# CbiJ protein (Acetoanaerobium): minibinder mutation log

The target is the CbiJ protein from Acetoanaerobium, possibly a single domain of it.

Target sequence: MLGGTKEAHELCDYLIAEEIEFYLSVATDYAIDIFKAYDKYMIVGKLDKNGIINFCEKNNVDLIVDITHPYAFVVSQNAIEATSEMGISYLRYERQSSSAYSDENIYYVETHEEAIKLAMTLSDKIFLTVGSNNADIYAPYNQSVDIFIRILPKSDLVKKCEDLGFKNSNIIAMQGPFSKALNKAMLTSTNAGVLITKESGNLGGFMDKLEACIELDVKLIVVQRPIVNYPLMFNDIEVLKRVIREK

Starting design, a 66-residue minibinder: MIDSDDTEVYIFEVEYDGGIASSNIYALDPEDAYKLFKEMAKKQGKFKEIFKRLEKNFIKKYGLKQ

All structures and outcomes here were computed by a structure prediction model, and none has been confirmed by experiment.

## 1. L28D and M40I

The predicted effect of L28D with M40I on binding was null, so the starting design stayed the current lead. L28 sat in a binder loop and made only slight contact with target L152; D28 made no lasting contact at all. M40, on the binder's first helix, rested against target P231, and I40 did the same. One plausible reading is that one greasy side chain substituted for another against the proline, while position 28 had little to lose.

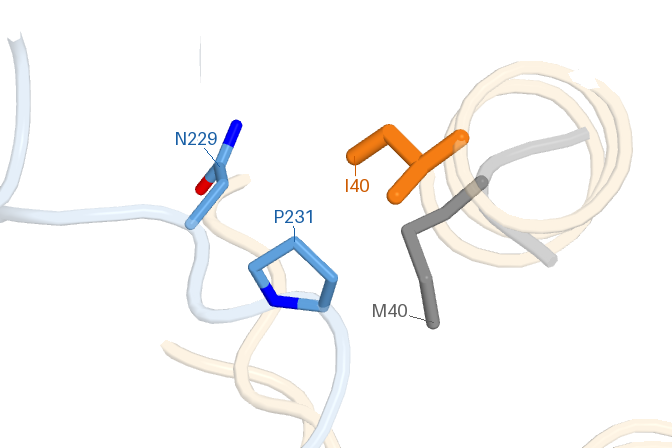
Close-up of M40I near target residues N229 and P231, with the old side chain in gray, the new one in orange and the target in blue. In every panel, a dashed line is a polar contact in that particular model; the discussion ignores those that don't recur across predictions.

## 2. Y26F and M40F

The affinity of the mutant carrying Y26F and M40F probably sank below that of the current lead, and neither mutation was kept. Y26, on the binder's second strand, touched target E199, S200, G201 and I227, hydrogen-bonded to E199, and made a backbone hydrogen bond to N229. M40 lay against target P231. In the mutant, neither new phenylalanine could be placed with confidence, so the contacts cannot say which one did the harm. Phenylalanine lacks tyrosine's hydroxyl, so the E199 hydrogen bond could not have been kept, which may have contributed.

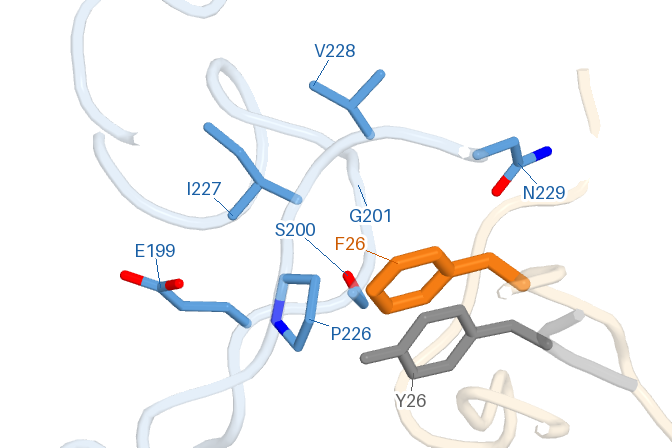
Close-up of Y26F near target residues E199, S200, G201, P226, I227, V228 and N229.

## 3. N24Y and F51Y

Computationally, the binder carrying N24Y and F51Y bound favorably compared with the current lead, and both mutations were carried forward. N24, in the middle of the second strand, had used its side chain to hydrogen-bond to the backbone of target V228 and Y230. Y24 gave those bonds up but touched target I227, Y230 and M233, and the backbone pairing with Y230 survived. F51, on the second helix, contacted target P231 and L232, as did Y51. The broader aromatic contact at position 24 may explain the gain, though the two mutations were not separated.

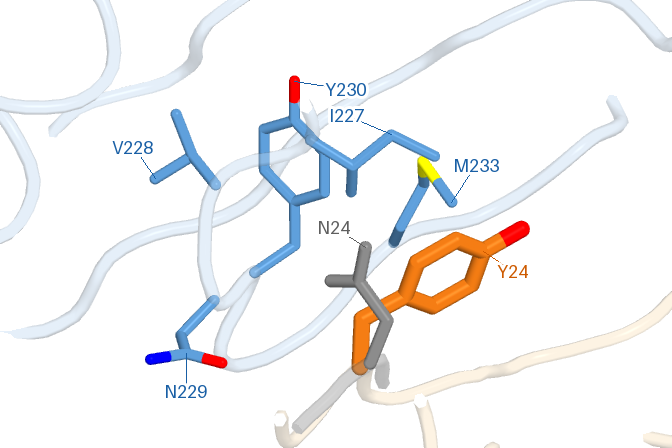
Close-up of N24Y near target residues I227, V228, N229, Y230 and M233.

## 4. V9L and Y51W

The predicted effect of V9L with Y51W on binding was unfavorable, and the current lead kept V9 and Y51. V9, on the first strand, only grazed target E199, and L9 did no more. W51 still met target P231 and L232 from the second helix, just as Y51 had, but nearby F47 of the binder lost its contact with L232. Tryptophan's greater bulk may have crowded that neighbor; this is an inference, and V9L cannot be ruled out as a contributor.

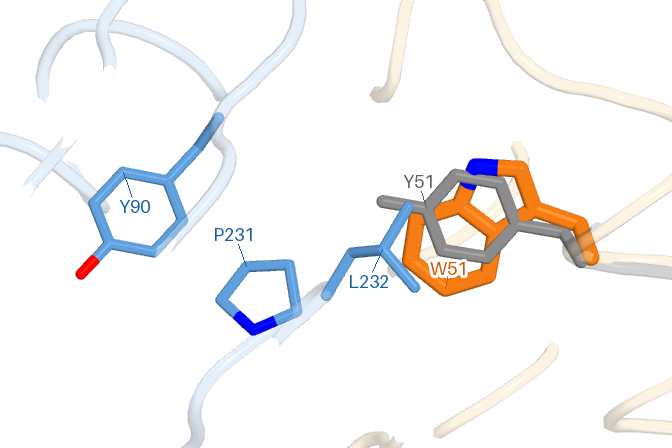
Close-up of Y51W near target residues Y90, P231 and L232.

## 5. D17L and D29S

The affinity of the mutant carrying D17L and D29S probably stayed level with that of the current lead, which was left unchanged. D17, in a binder loop, formed a salt bridge and a backbone hydrogen bond with target R242 and also touched V239. L17 lost both bonds yet stayed against V239 and R242. D29 had no lasting target contact, and neither did S29. Leucine's greasy contact with V239 may have offset the lost charge pairing.

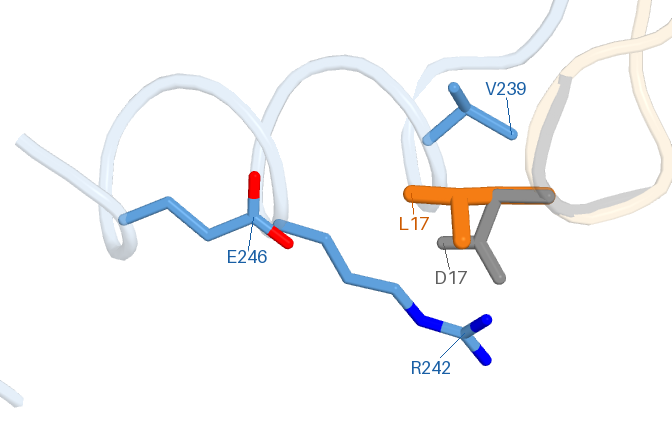
Close-up of D17L near target residues V239, R242 and E246.

## 6. D5A and A41V

Computationally, the binder carrying D5A and A41V bound favorably compared with the current lead, and both mutations were carried forward. D5, in the loop near the binder's start, formed salt bridges with target R150 and K209, contacted T129, and made backbone hydrogen bonds to G131 and K198. A5 kept only the K198 bond and gained contact with V130. Position 41, on the first helix, had no lasting target contact before or after. The contacts do not explain this result: on paper, the mutant gave up more than it gained.

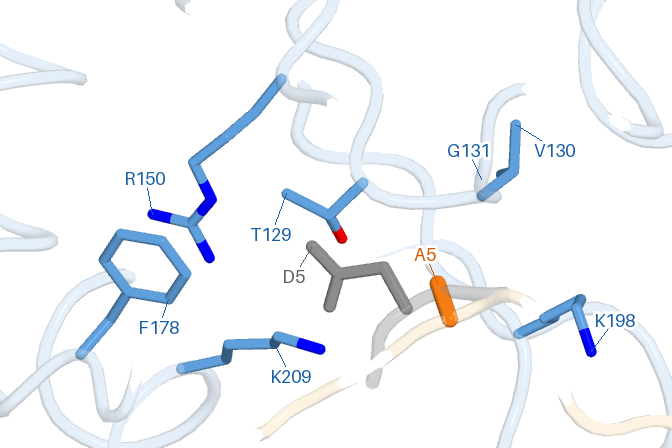
Close-up of D5A near target residues T129, V130, G131, R150, F178, K198 and K209.

## 7. S4H and G19Q

The predicted effect of S4H with G19Q on binding was unfavorable, and neither mutation was kept. S4, in the first loop, made faint contact with target L152 and S200; H4 kept only the faint touch on S200. G19, on the second strand, lay lightly near target N235, D236 and V239, while Q19 settled more firmly against D236 and V239. More contact at position 19 therefore did not bring a better prediction. A polar side chain beside V239 may be a poor match, but the pair was not separated.

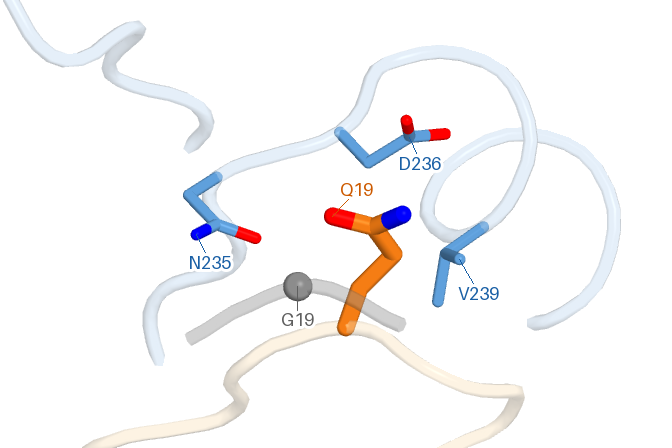
Close-up of G19Q near target residues N235, D236 and V239.

## 8. G45F and F47M

The affinity of the mutant carrying G45F and F47M probably sank below that of the current lead, which kept G45 and F47. G45, in the loop between the helices, paired backbone to backbone with target G87; F45 lost that bond and only brushed G87. F47, in the same loop, filled a patch formed by target L63, S89, L91, L232 and V243. M47 still reached L91, L232 and V243 but not L63 or S89. Losing the aromatic ring may have weakened the fit in this greasy patch, though G45F may share the blame.

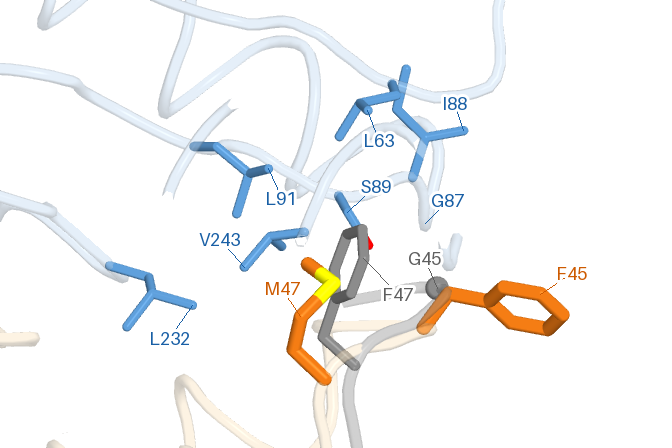
Close-up of G45F and F47M near target residues L63, G87, I88, S89, L91, L232 and V243.

## 9. G45S and I50Y

Computationally, the binder carrying G45S and I50Y bound unfavorably compared with the current lead, and both mutations were dropped. S45 exchanged the backbone bond with target G87 for several hydrogen bonds with S89. I50, on the second helix, touched target L232 and V243, and Y50 added F234. Both sites thus gained contacts while the prediction worsened, so the local contacts do not account for it. Elsewhere, binder Y16 and D17 lost contact with V239, and I20 with N235.

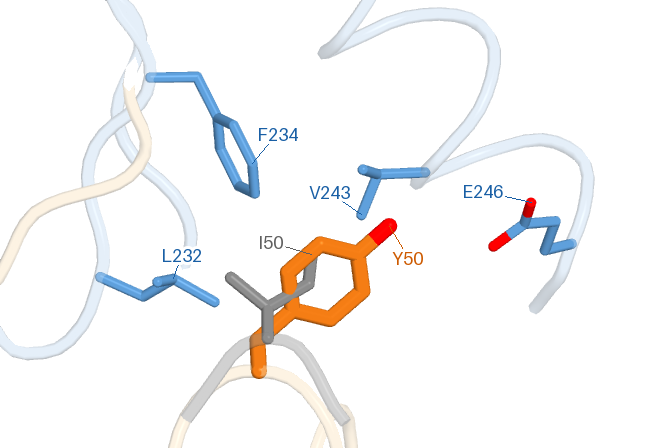
Close-up of I50Y near target residues L232, F234, V243 and E246.

## 10. Y16M and A21M

The predicted effect of Y16M with A21M on binding was null, and the current lead stood. Y16, on the first strand, leaned on target V239, and M16 did likewise. A21, on the second strand, touched target F234; M21 kept that contact and added V239. Methionine is apolar and flexible, which may be why this greasy area accepted it at both positions.

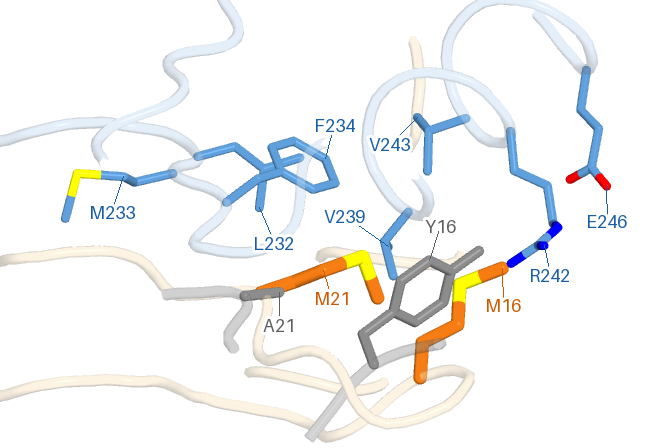
Close-up of Y16M and A21M near target residues L232, M233, F234, V239, R242, V243 and E246.

## 11. A21W and G45I

The affinity of the mutant carrying A21W and G45I probably sank far below that of the current lead, and neither mutation was kept. W21 reached target L91, L232, F234 and V243, where A21 had touched only F234. I45 rested on target G87 but lost the backbone bond that G45 had made there. Tryptophan may simply be too large for a spot held by alanine, although G45I could also have contributed.

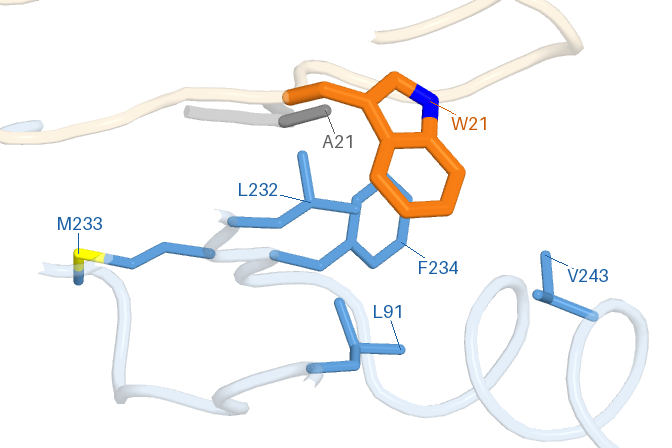
Close-up of A21W near target residues L91, L232, M233, F234 and V243.

## 12. E8L and I20V

Computationally, the binder carrying E8L and I20V bound comparably to the current lead, which was not changed. E8, on the first strand, made only passing contact with target K198, and L8 made none that lasted. I20, on the second strand, held target N235 through backbone hydrogen bonds and side-chain contact, all of which V20 preserved. Valine is only slightly smaller than isoleucine, which fits the lack of change.

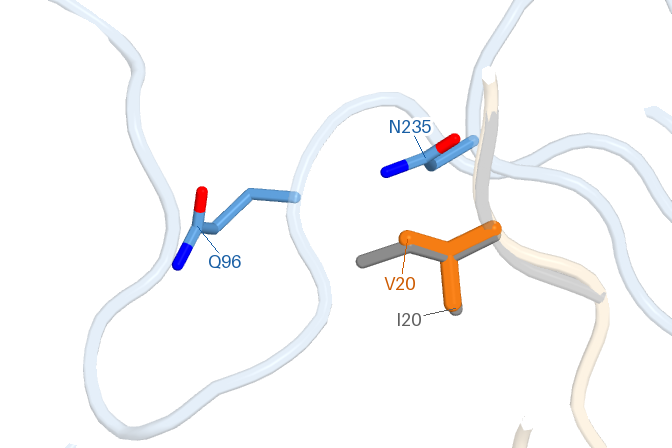
Close-up of I20V near target residues Q96 and N235.

## 13. K43N and L54F

The predicted effect of K43N with L54F on binding was null, and the current lead remained in place. K43, at the first helix, touched target S84, as did N43. L54, on the second helix, had only a glancing contact with target L232, which F54 made firmer. That extra aromatic contact brought no predicted benefit, perhaps because backbone hydrogen bonds from binder A5 and T7 to target K198 disappeared in the same model.

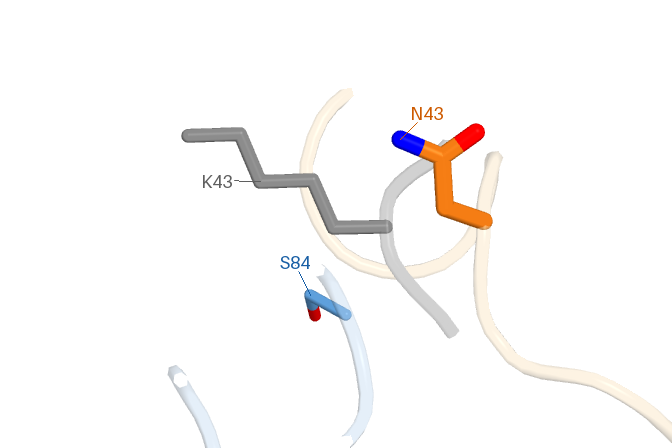
Close-up of K43N near target residue S84.

## 14. I2Y and Y26L

The affinity of the mutant carrying I2Y and Y26L probably stayed level with that of the current lead, so I2 and Y26 were retained. I2, near the binder's start, just reached target Q175; Y2 had no lasting contact. Y26 touched target E199, S200, G201 and I227, and L26 lost all of these while keeping the backbone hydrogen bond to N229. That surviving bond may be part of why the loss cost so little.

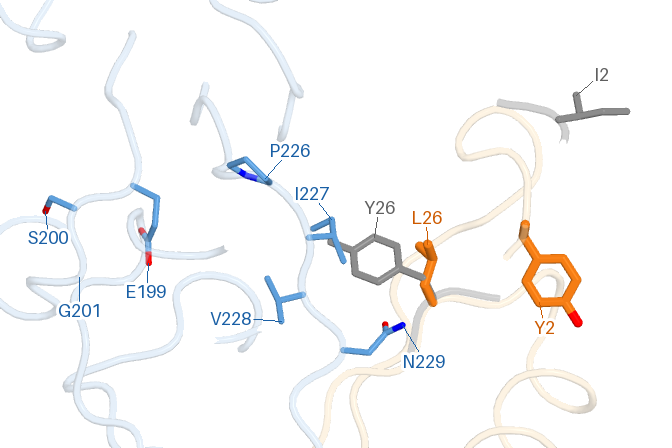
Close-up of I2Y and Y26L near target residues E199, S200, G201, P226, I227, V228 and N229.

## 15. A21D and I25V

Computationally, the binder carrying A21D and I25V bound far less favorably than the current lead, and both mutations were rejected. A21 had rested on target F234, and I25, on the same strand, had lightly touched N229. Neither replacement could be placed with confidence. Putting a negative charge beside F234 is the likelier cause, since I25V is a small change between greasy side chains, but the two were not tested apart.

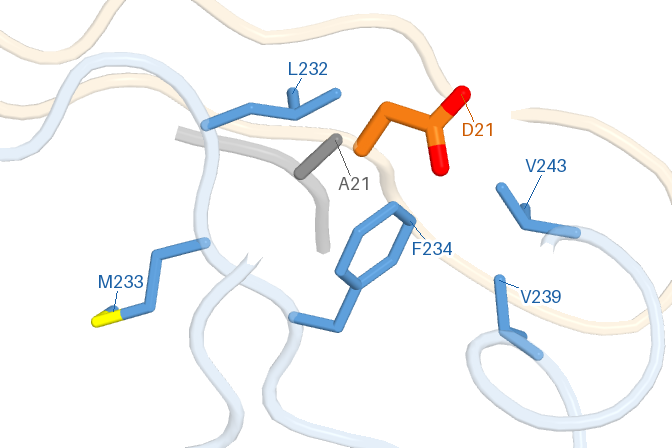
Close-up of A21D near target residues L232, M233, F234, V239 and V243.

## 16. I20V and M40Y

The predicted effect of I20V with M40Y on binding was unfavorable, and the current lead kept I20 and M40. V20 again preserved every contact with target N235. Y40 still met target P231, but binder K43 lost S84, and Q44 lost both P231 and its hydrogen bond to the backbone of Y90. I20V had looked neutral alongside E8L, so suspicion falls on M40Y, whose bulkier ring may have disturbed its neighbors.

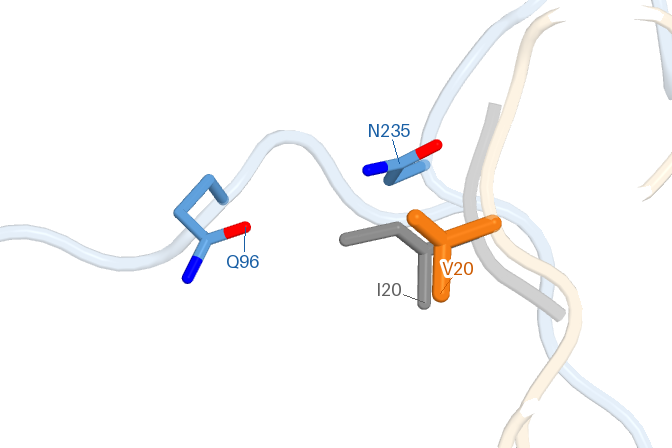
Close-up of I20V near target residues Q96 and N235.

## 17. I2E and F47Y

The affinity of the mutant carrying I2E and F47Y probably rose above that of the current lead, and both mutations were carried forward. E2 had no lasting target contact, where I2 had only skimmed Q175. Y47 stayed against target S89, L91, L232 and V243, lost L63, and gained a side-chain hydrogen bond to the backbone of V243. Tyrosine keeps the aromatic ring and adds a polar group, which may account for the gain, though I2E was not isolated.

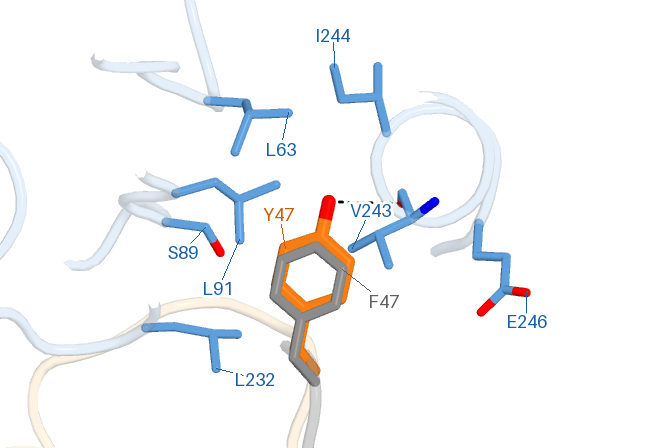
Close-up of F47Y near target residues L63, S89, L91, L232, V243, I244 and E246.

## 18. D29S and K46G

Computationally, the binder carrying D29S and K46G bound favorably compared with the current lead, and both mutations were carried forward. Position 29 again had no lasting target contact. K46 had made a backbone hydrogen bond to target S89 and lain against K247; G46 only skimmed both. Meanwhile, binder Q44 gained hydrogen bonds to T83 and S84, and G45 paired backbone to backbone with I88. Removing a positive charge beside K247 may have helped.

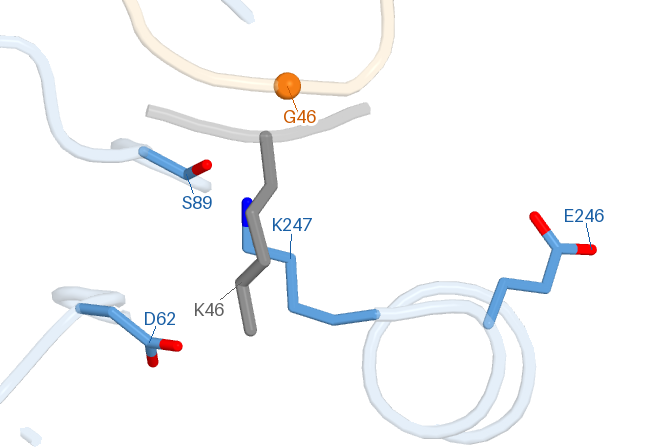
Close-up of K46G near target residues D62, S89, E246 and K247.

## Final design

The last lead was the best of the series, predicted to bind far better than the starting design, with a confidently modelled interface. It carried I2E, D5A, N24Y, D29S, A41V, K46G, F47Y and F51Y.

Final sequence: MEDSADTEVYIFEVEYDGGIASSYIYALSPEDAYKLFKEMVKKQGGYKEIYKRLEKNFIKKYGLKQ

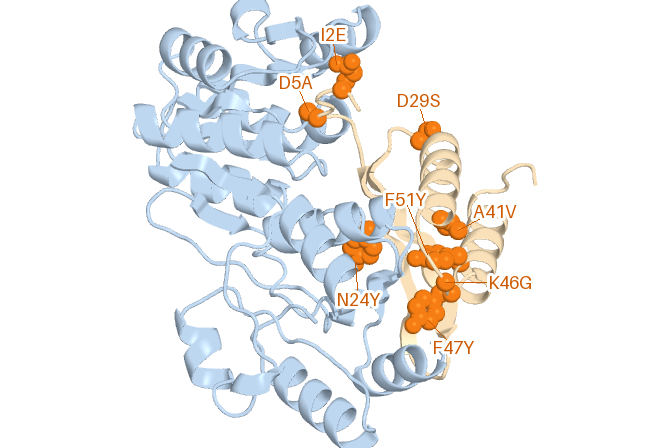
The whole final complex, with the target in pale blue, the binder in pale orange and the side chains that differ from the start shown as orange spheres.

## What this target wants from a binder

The predictions favored a second strand (I20 to Y26) that pairs with the target's 229 to 235 stretch, joined by aromatic side chains around P231, L232 and V243. Position 24 favored tyrosine over asparagine, and position 47 favored tyrosine over phenylalanine, while methionine there came with a worse result. Position 51 did well with tyrosine and poorly with tryptophan, but every one of these changes was tested alongside another.

Position 21 wants a modest, uncharged side chain: alanine and methionine were tolerated, while tryptophan and aspartate each appeared in a far worse mutant. Position 40 accepted methionine or isoleucine against P231, and both mutants with an aromatic there fared worse. Glycine is the safest choice at 45, since phenylalanine, serine and isoleucine all came with losses, though never alone. Position 20 tolerated valine, and position 26 tolerated leucine but not, in its pairing with M40F, phenylalanine.

Charge calls for care. D5A and K46G both accompanied gains despite lost polar contacts, and D17L cost nothing visible even without its salt bridge to R242. More contacts did not reliably mean a better prediction, so a new design should first protect the strand pairing and the fit of the greasy patch.